# Nanobody variants against a staphylococcal NUDIX protein

The target is a NUDIX domain-containing protein from Staphylococcus.

Target sequence: MQKTNLIPIFDRNFKNILMCKRINPPFKNMYNLIGGKVEESESLKSSVYREMLEEISLTCDDVILHPIMDITYYQDKQQIYVYSGILNKNYIPPANYEQSLYWIDLQSNFNDLDIFAGNGNLYHILKQSSYILKGV

Starting nanobody (the binder and first reference), numbered sequentially along the chain: EVQLVESGGGVVQPGGSLRLSCAASGFTFSIYRMSWVRQAPGKGPEWVSSINHRGSNTMYADSVKGRFTISRDNSKNTLYLQMNSLRPEDTALYYCAKDNGFSNDWTRSSQGTLVTVSS

Predicted complex (target, then binder):
């Protein structure tokens, strides 16, 4: 079972979600959440902060990540751990970054399988993340 | 378990045609983007073409645009690649790829199908 993480990060006003646009084939131009593989020597918590630092240059001083849910894709032999948080500052994604980062309006149709990764699960992940984060 | 089984490869002269098939099982085919990828001997994988879940939106690498056509039949869980006007540089192992949901990797559980275009 491959362990991966996903890291939904909301802006200060809870109006937008930070996403990256896939730059490589075969699924180029789809929007995805930040995340990556959990390394064998690291905890789930340290993996999400490492990925956040590596991909978007943010730390625990900028956002506190809370565990949200885990998802098992038995057909893909994959387990996904979702940690989410709200930024404590304004963040402007770097314009010249190799992976293109965008603030995506939460009013978007996250069930559009031509635009968004996750095969329809993205909407549910964002809804659950919003629910839990509003209770903290 | 995800399984993807390619067929339809073979040896063909330049200018010829082949139709590749990819039979899919172990997942809900109709909600996944699918791609064709090829790998020539001694080279890394090269993306060839992609198709959205319903078959209404397709994309092609510049090297195959106008010659290759991707399609799918969701009732048969099958992906196709019609290859026309084949050239020696199209010689490669061809395999289909499934969108992995949230990762940039794809599931590959197949040996692919070999296409040889010999002059």
């Amino acid at each position: 079972m491959q362990k991966t993480n996903l890291i939904p990060i909301f802006d200060r006003n809870f109006k937008n979600i930070l996403m990256c646009k896939r730059i490589n084939p075969p699924f180029k131009n789809m929007y995805n959440l930040i995340g990556g593989k959990v390394e064998e020597s690291e905890s789930l918590k340290s993996s999400v902060y490492r990925e956040m630092l590596e991909e978007i240059s943010l730390t625990c001083d900028d956002v506190i990540l809370h565990p949200i849910m885990d998802i098992t894709y038995y057909q893909d032999k994959q387990q996904i751990y979702v940690y989410s948080g709200i930024l404590n500052k304004n963040y402007i994604p770097p314009a010249n970054y190799e992976q293109s980062l965008y603030w995506i309006d939460l009013q978007s149709n996250f069930n559009d399988l031509d635009i968004f990764a996750g095969n329809g699960n993205l909407y549910h992940i964002l809804k659950q993340s919003s629910y839990i984060l509003k209770g903290v | 378990e995800v399984q993807l089984v390619e067929s339809g490869g073979g040896v063909v002269q330049p200018g010829g045609s082949l139709r590749l098939s990819c039979a899919a099982s172990g997942f809900t085919f109709s909600i996944y983007r699918m791609s064709w990828v090829r790998q020539a001997p001694g080279k890394g994988p090269e993306w060839v073409s992609s198709i959205n879940h319903r078959g209404s939106n397709t994309m092609y690498a510049d090297s195959v645009k106008g010659r290759f056509t991707i399609s799918r039949d969701n009732s048969k869980n099958t992906l196709y690649l019609q290859m026309n006007s084949l050239r020696p540089e199209d010689t490669a192992l061809y395999y289909c790829a499934k969108d992995n949901g949230f990762s940039n990797d794809w599931t590959r559980s197949s040996q692919g199908t070999l296409v040889t275009v010999s002059s």

All structures and binding effects here are computed predictions that only experiments could confirm.

1. Tyr32Asn + Phe102Pro replaces two binder aromatics. Tyr32 rests on target Asn119. Phe102 sits among target Leu6, Ala117, Gly118, Asn121, Leu122 and Ile125, and its backbone hydrogen-bonds to target Asn32. Is this variant a predicted gain, a loss or neutral for binding?

Result: A large predicted loss, so the reference stays. No reliable bound arrangement emerges. Proline removes both a ring suited to this largely hydrophobic patch and a backbone NH, a plausible cause, although the change at position 32 may also contribute.

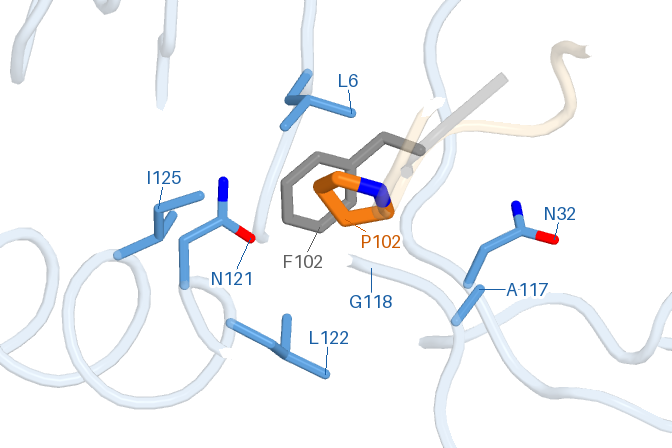
Phe102Pro near target Leu6, Asn32, Leu122 and Ile125, with the old side chain gray, the new one orange and target residues blue. These views use one predicted model apiece and draw its polar contacts as dashes; the description keeps to bonds found in a majority of the models.

2. In Gly26Asn + Arg33Ser + Asp99Ser + Asp105Glu, the outgoing Gly26 grazes target Gln75, and Arg33 lies against target Phe27 and Met30. Asp99 touches target Phe27 and forms a salt bridge with target Arg22, while Asp105 pairs with target Lys37. What binding outcome is expected?

Result: Likely comparable to the reference, which is retained. Asn26 still grazes Gln75, both serines touch Phe27, and Glu105 preserves its salt bridge. The Met30 contact, the Arg22 bridge and hydrogen bonds from binder Ser50 and Ser103 disappear, suggesting that they are dispensable in this combination.

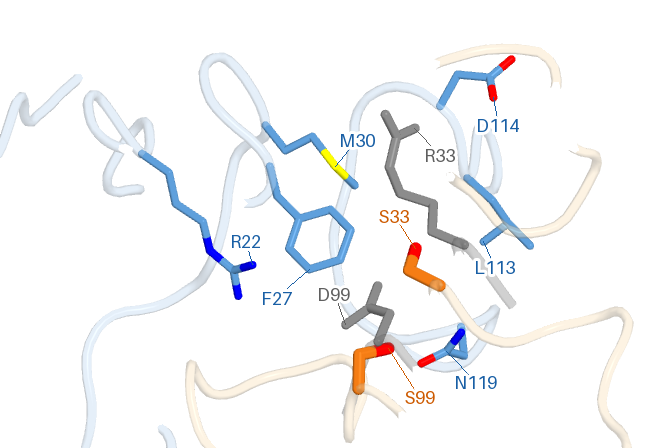
Arg33Ser + Asp99Ser, with target Arg22, Phe27 and Met30.

3. Arg33Glu + Trp106Tyr alters the binder arginine touching target Phe27 and Met30, and the tryptophan lying on target Pro26. True or false: predicted binding changes very little?

Result: False; predicted binding deteriorates sharply, and the variant is dropped. It cannot be placed confidently on the target. A negative charge may suit the nonpolar Phe27 and Met30 poorly, or the smaller ring may cover Pro26 less well, but the effects cannot be separated.

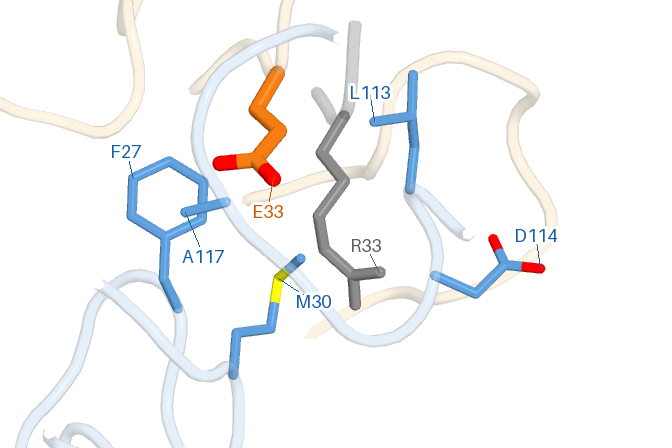
Arg33Glu, with target Phe27, Met30 and Asp114.

4. Lys98Arg exchanges the binder lysine that forms a salt bridge with target Asp76. Should its predicted effect be labelled gain, loss or neutral?

Result: Neutral in the prediction, and Lys98 stays. Arginine makes the same salt bridge, so either positively charged side chain appears able to satisfy this target carboxylate.

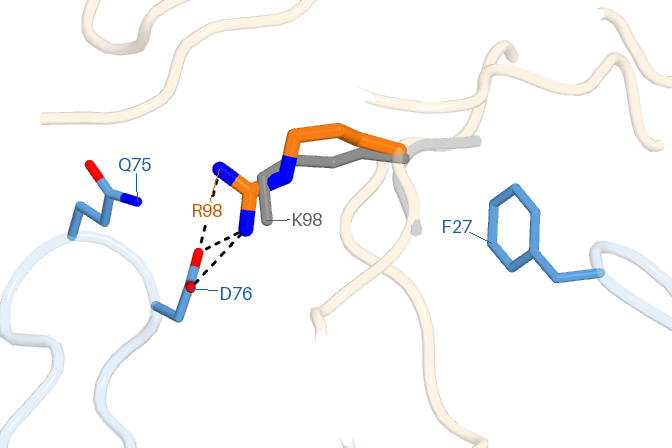
Lys98Arg, with target Phe27, Gln75 and Asp76.

5. Asp99Lys + Asn100Lys adds neighboring lysines to the binder. Asp99 pairs with target Arg22 and touches target Phe27, whereas Asn100 only brushes target Gln78 and Asn119. How is binding expected to compare with the reference?

Result: Likely improved, and this variant becomes the reference. Lys99 keeps the Phe27 contact but gives up the salt bridge. Lys100 lies against target Asp76, which also gains a hydrogen bond from binder Thr107. Binder Phe102 reaches target Tyr73, while Ser50 and Ser103 lose hydrogen bonds. Extra positive charge near the acidic Asp76 may help, though neither lysine is introduced alone.

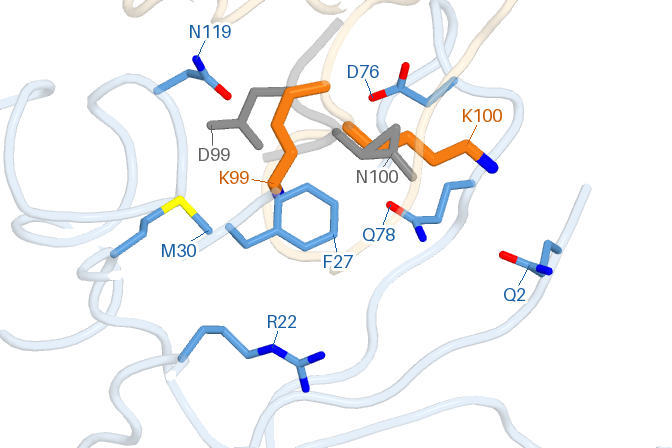
Asp99Lys + Asn100Lys, with target Arg22, Phe27, Asp76 and Gln78.

6. Lys98Thr puts a short, uncharged side chain in place of the binder lysine paired with target Asp76. True or false: modelled binding is nearly unchanged?

Result: False; modelled binding is far weaker, so Lys98 remains. No dependable complex is predicted. Since arginine is tolerated here, the likely requirement is a positive side chain long enough to reach Asp76, even with Lys100 nearby.

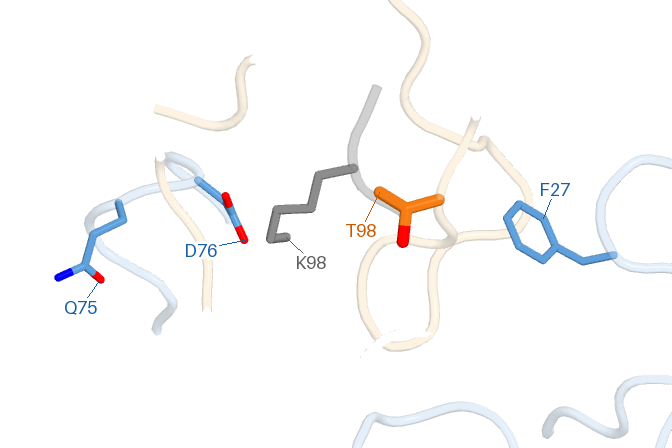
Lys98Thr, with target Phe27, Gln75 and Asp76.

7. Tyr32Pro removes a binder tyrosine that now hydrogen-bonds to target Gln75 as well as resting on target Asn119. Is the prediction a gain, a loss or neutral?

Result: A predicted gain, and Pro32 joins the reference. Proline only skims Asn119. The binder's backbone hydrogen bond to that residue shifts from Ile31 to Lys99, and Ile31 loses contact with target Leu113. Proline's restricted backbone may favor a useful loop shape, since its own contacts do not explain the gain.

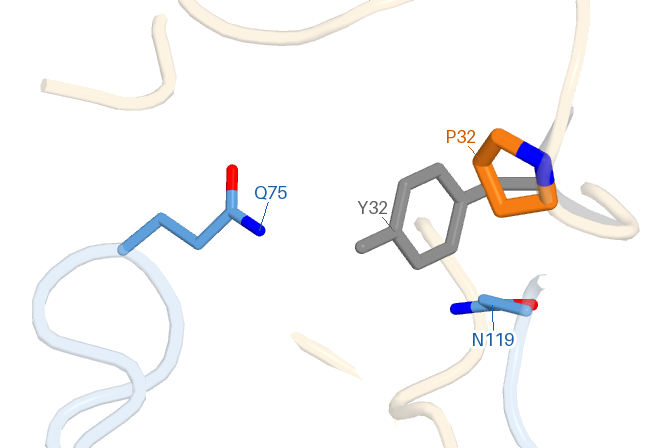
Tyr32Pro, with target Gln75 and Asn119.

8. Pro32Leu replaces that binder proline, in slight contact with target Asn119, with a larger, branched residue. What is the expected binding outcome?

Result: Likely severely impaired, and Pro32 is kept. No convincing binding arrangement is found. Leucine may disturb the loop's shape or packing. Neither size nor loss of proline fully accounts for this, because the bulkier tyrosine supports a modelled complex.

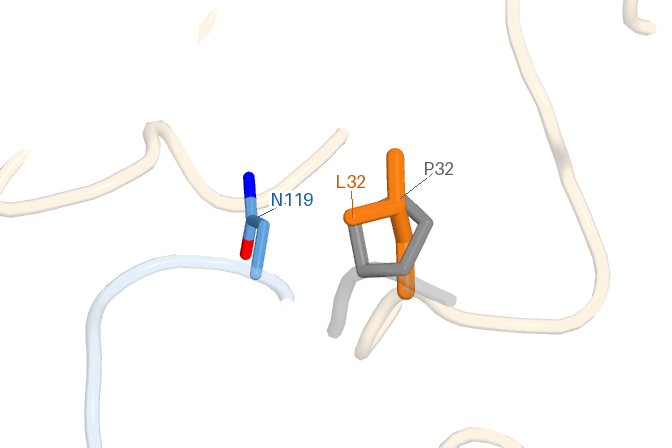
Pro32Leu, with target Asn119.

9. Ile31Thr makes a binder side chain lying against target Asn119 smaller and more polar. True or false: this has little effect on predicted binding?

Result: False; predicted binding deteriorates, and Ile31 stays. Threonine still touches Asn119. Elsewhere, binder Ser103 loses its hydrogen bond to target Gln78, and binder Met59 gains contact with target Pro26. Isoleucine's larger nonpolar surface may seat the loop better, but the local contacts offer no clear explanation.

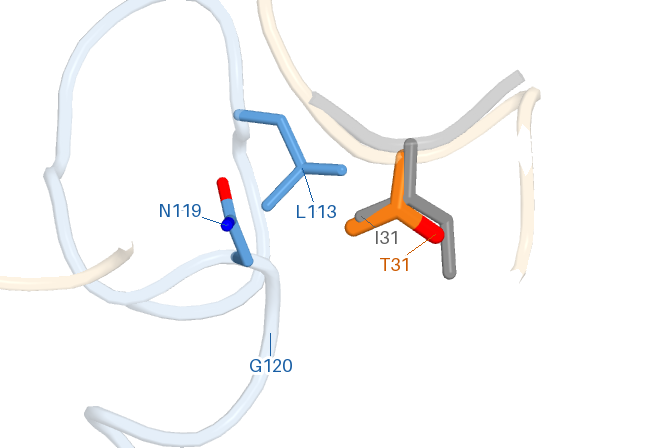
Ile31Thr, with target Leu113, Asn119 and Gly120.

10. Ser103Ile substitutes a hydrophobic residue for the binder serine that hydrogen-bonds to target Gln78. Is the computed effect on binding a gain, a loss or neutral?

Result: Computed to be neutral, so the reference is unchanged. Isoleucine settles against target Thr4 and Gln78, and this packing may roughly repay the lost hydrogen bond.

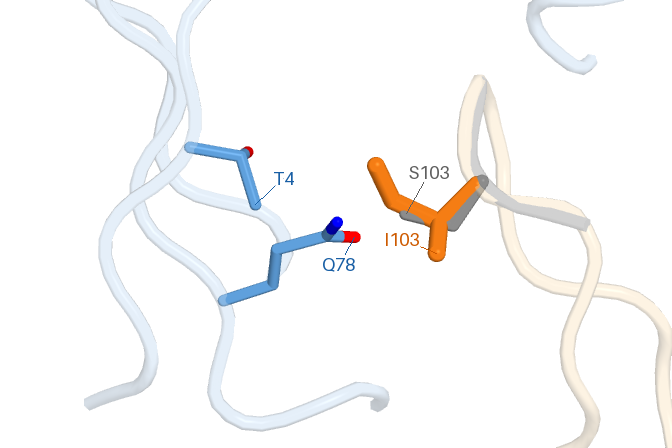
Ser103Ile, with target Thr4 and Gln78.

11. Arg54Tyr replaces the binder arginine that forms a salt bridge with target Asp114. How is this variant expected to bind relative to the reference?

Result: Binding is likely impaired, and Arg54 is retained. Tyrosine scarcely reaches Asp114 and has no charge to pair with it, the simplest explanation. As with Ile31Thr, binder Met59 gains contact with target Pro26 and binder Ser103 loses its bond to target Gln78, so the effect may extend further.

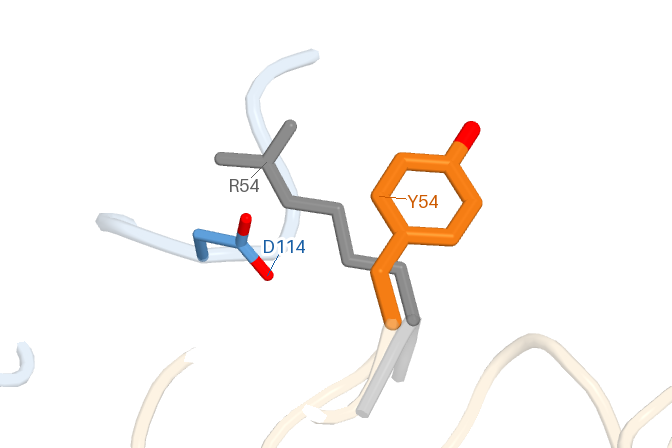
Arg54Tyr, with target Asp114.

12. Phe102Lys changes the binder residue now surrounded by target Leu6, Ile80, Ala117, Gly118, Asn121, Leu122 and Ile125, with its backbone bonded to target Asn32. True or false: predicted binding hardly moves?

Result: False; predicted binding deteriorates greatly, and Phe102 stays. The variant has no trustworthy placement on the target. This single change suggests that the mostly nonpolar pocket needs hydrophobic bulk and tolerates a buried charge poorly, which also fits the loss in the variant containing Phe102Pro.

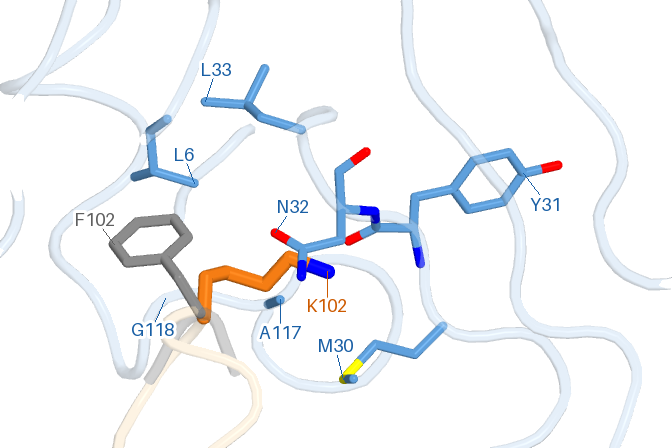
Phe102Lys laid onto the earlier design's pose, with target Leu6, Asn32, Ala117 and Gly118.

13. Lys99Tyr replaces a binder lysine that lies along target Phe27 and Met30 and hydrogen-bonds through its backbone to target Asn119. Is a gain, a loss or a neutral effect predicted?

Result: A predicted gain, making this the reference. Tyrosine keeps the same partners and backbone bond, so no new contact explains the improvement. An aromatic ring probably complements phenylalanine and methionine better than a flexible, charged chain does.

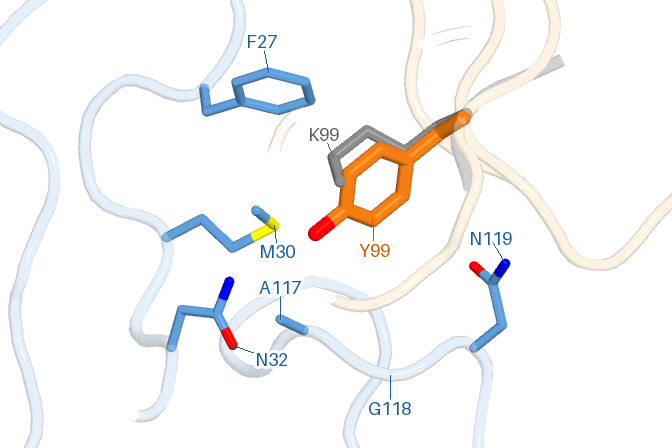
Lys99Tyr, with target Phe27, Met30 and Asn119.

14. Gly26Tyr + Ile51Val + Met59Asp + Ser103Ile spans several parts of the binder. Gly26 brushes target Gln75, Ile51 has no consistent target contact, Met59 touches target Pro25, Pro26 and Lys28, and Ser103 hydrogen-bonds to target Gln78. What is expected for binding?

Result: Likely improved, and all four changes enter the reference. Tyr26 only grazes Gln75, Val51 still lacks a steady partner, Asp59 keeps just Pro25, and Ile103 meets target Thr4, Gly35 and Gly36. Binder Glu1 gains a salt bridge with target Lys77, and binder Val2 a backbone hydrogen bond with target Gln75, while Phe102 sheds some contacts. A small repositioning of the binder may explain the gain. No single change can be credited, and Ser103Ile alone is predicted neutral in an earlier background.

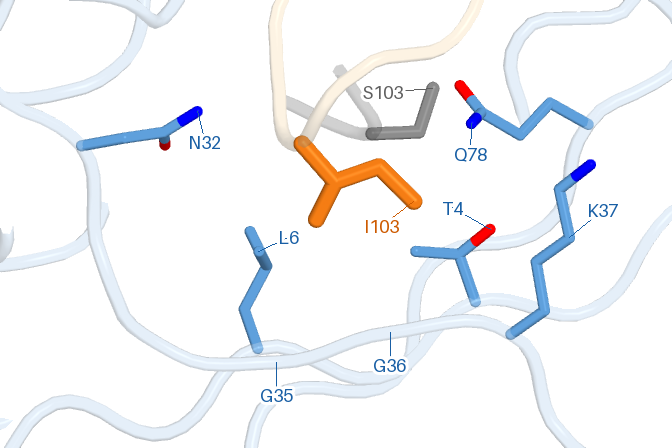
Ser103Ile, with target Thr4, Gly35, Gly36 and Gln78.

15. In Arg33Gln + Asp59Met + Tyr99Asp + Lys100Leu, the outgoing Arg33 and Tyr99 both cover target Phe27 and Met30, hydrogen-bonding to the target's Leu113 backbone and Asn32, respectively. Asp59 touches target Pro25, and Lys100 touches target Asp76 and Gln78. The backbones of Tyr99 and Lys100 bond to target Asn119. True or false: predicted binding stays much the same?

Result: False; predicted binding deteriorates, and the reference stands. Asp99 restores the salt bridge to target Arg22, but both it and Gln33 lose Met30 while keeping Phe27. Met59 merely brushes target Lys28. Leu100 touches Asp76 without offering a charge, and binder Thr107 loses its bond there. Poorer packing and charge matching may outweigh the restored bridge, though the individual effects are unresolved.

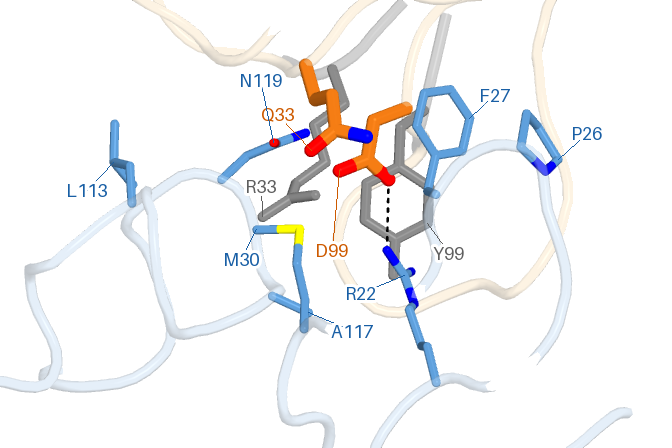
Tyr99Asp + Arg33Gln, with target Arg22, Phe27, Met30 and Leu113.

The best design overall is variant 14, predicted to bind far better than the start, with a confidently modelled interface. It carries Gly26Tyr + Tyr32Pro + Ile51Val + Met59Asp + Asp99Tyr + Asn100Lys + Ser103Ile.

Final sequence: EVQLVESGGGVVQPGGSLRLSCAASYFTFSIPRMSWVRQAPGKGPEWVSSVNHRGSNTDYADSVKGRFTISRDNSKNTLYLQMNSLRPEDTALYYCAKYKGFINDWTRSSQGTLVTVSS

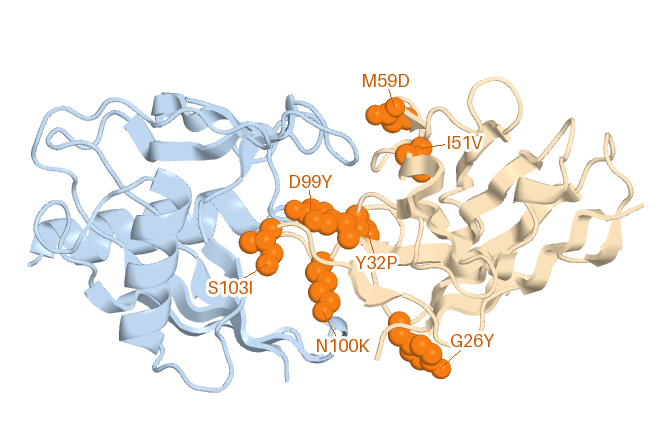
The final complex, with the target pale blue, the binder pale orange and side chains that differ from the start shown as orange spheres.

The predictions favor a binder anchored by the loop spanning positions 98 to 103. Phe102 fills the hydrophobic pocket formed by target Leu6, Ile80, Leu122 and Ile125, and aromatic Tyr99 covers target Phe27 and Met30. Positive side chains suit the target's acidic sites: lysine or arginine at 98 for Asp76, possibly assisted by Lys100, and Arg54 for Asp114. Binder Ile31 and Pro32 are preferred near target Asn119, while position 103 accepts serine or isoleucine. Binder Arg33, Trp47 and Trp106 cover the target loop from Pro25 to Met30, although their separate contributions are untested.

The predictions argue against lysine at 102, uncharged replacements at 98 or 54, leucine at 32 and threonine at 31. Proline at 102 and acidic residues at 33 or 99 also look unfavorable, but that evidence comes only from combined changes.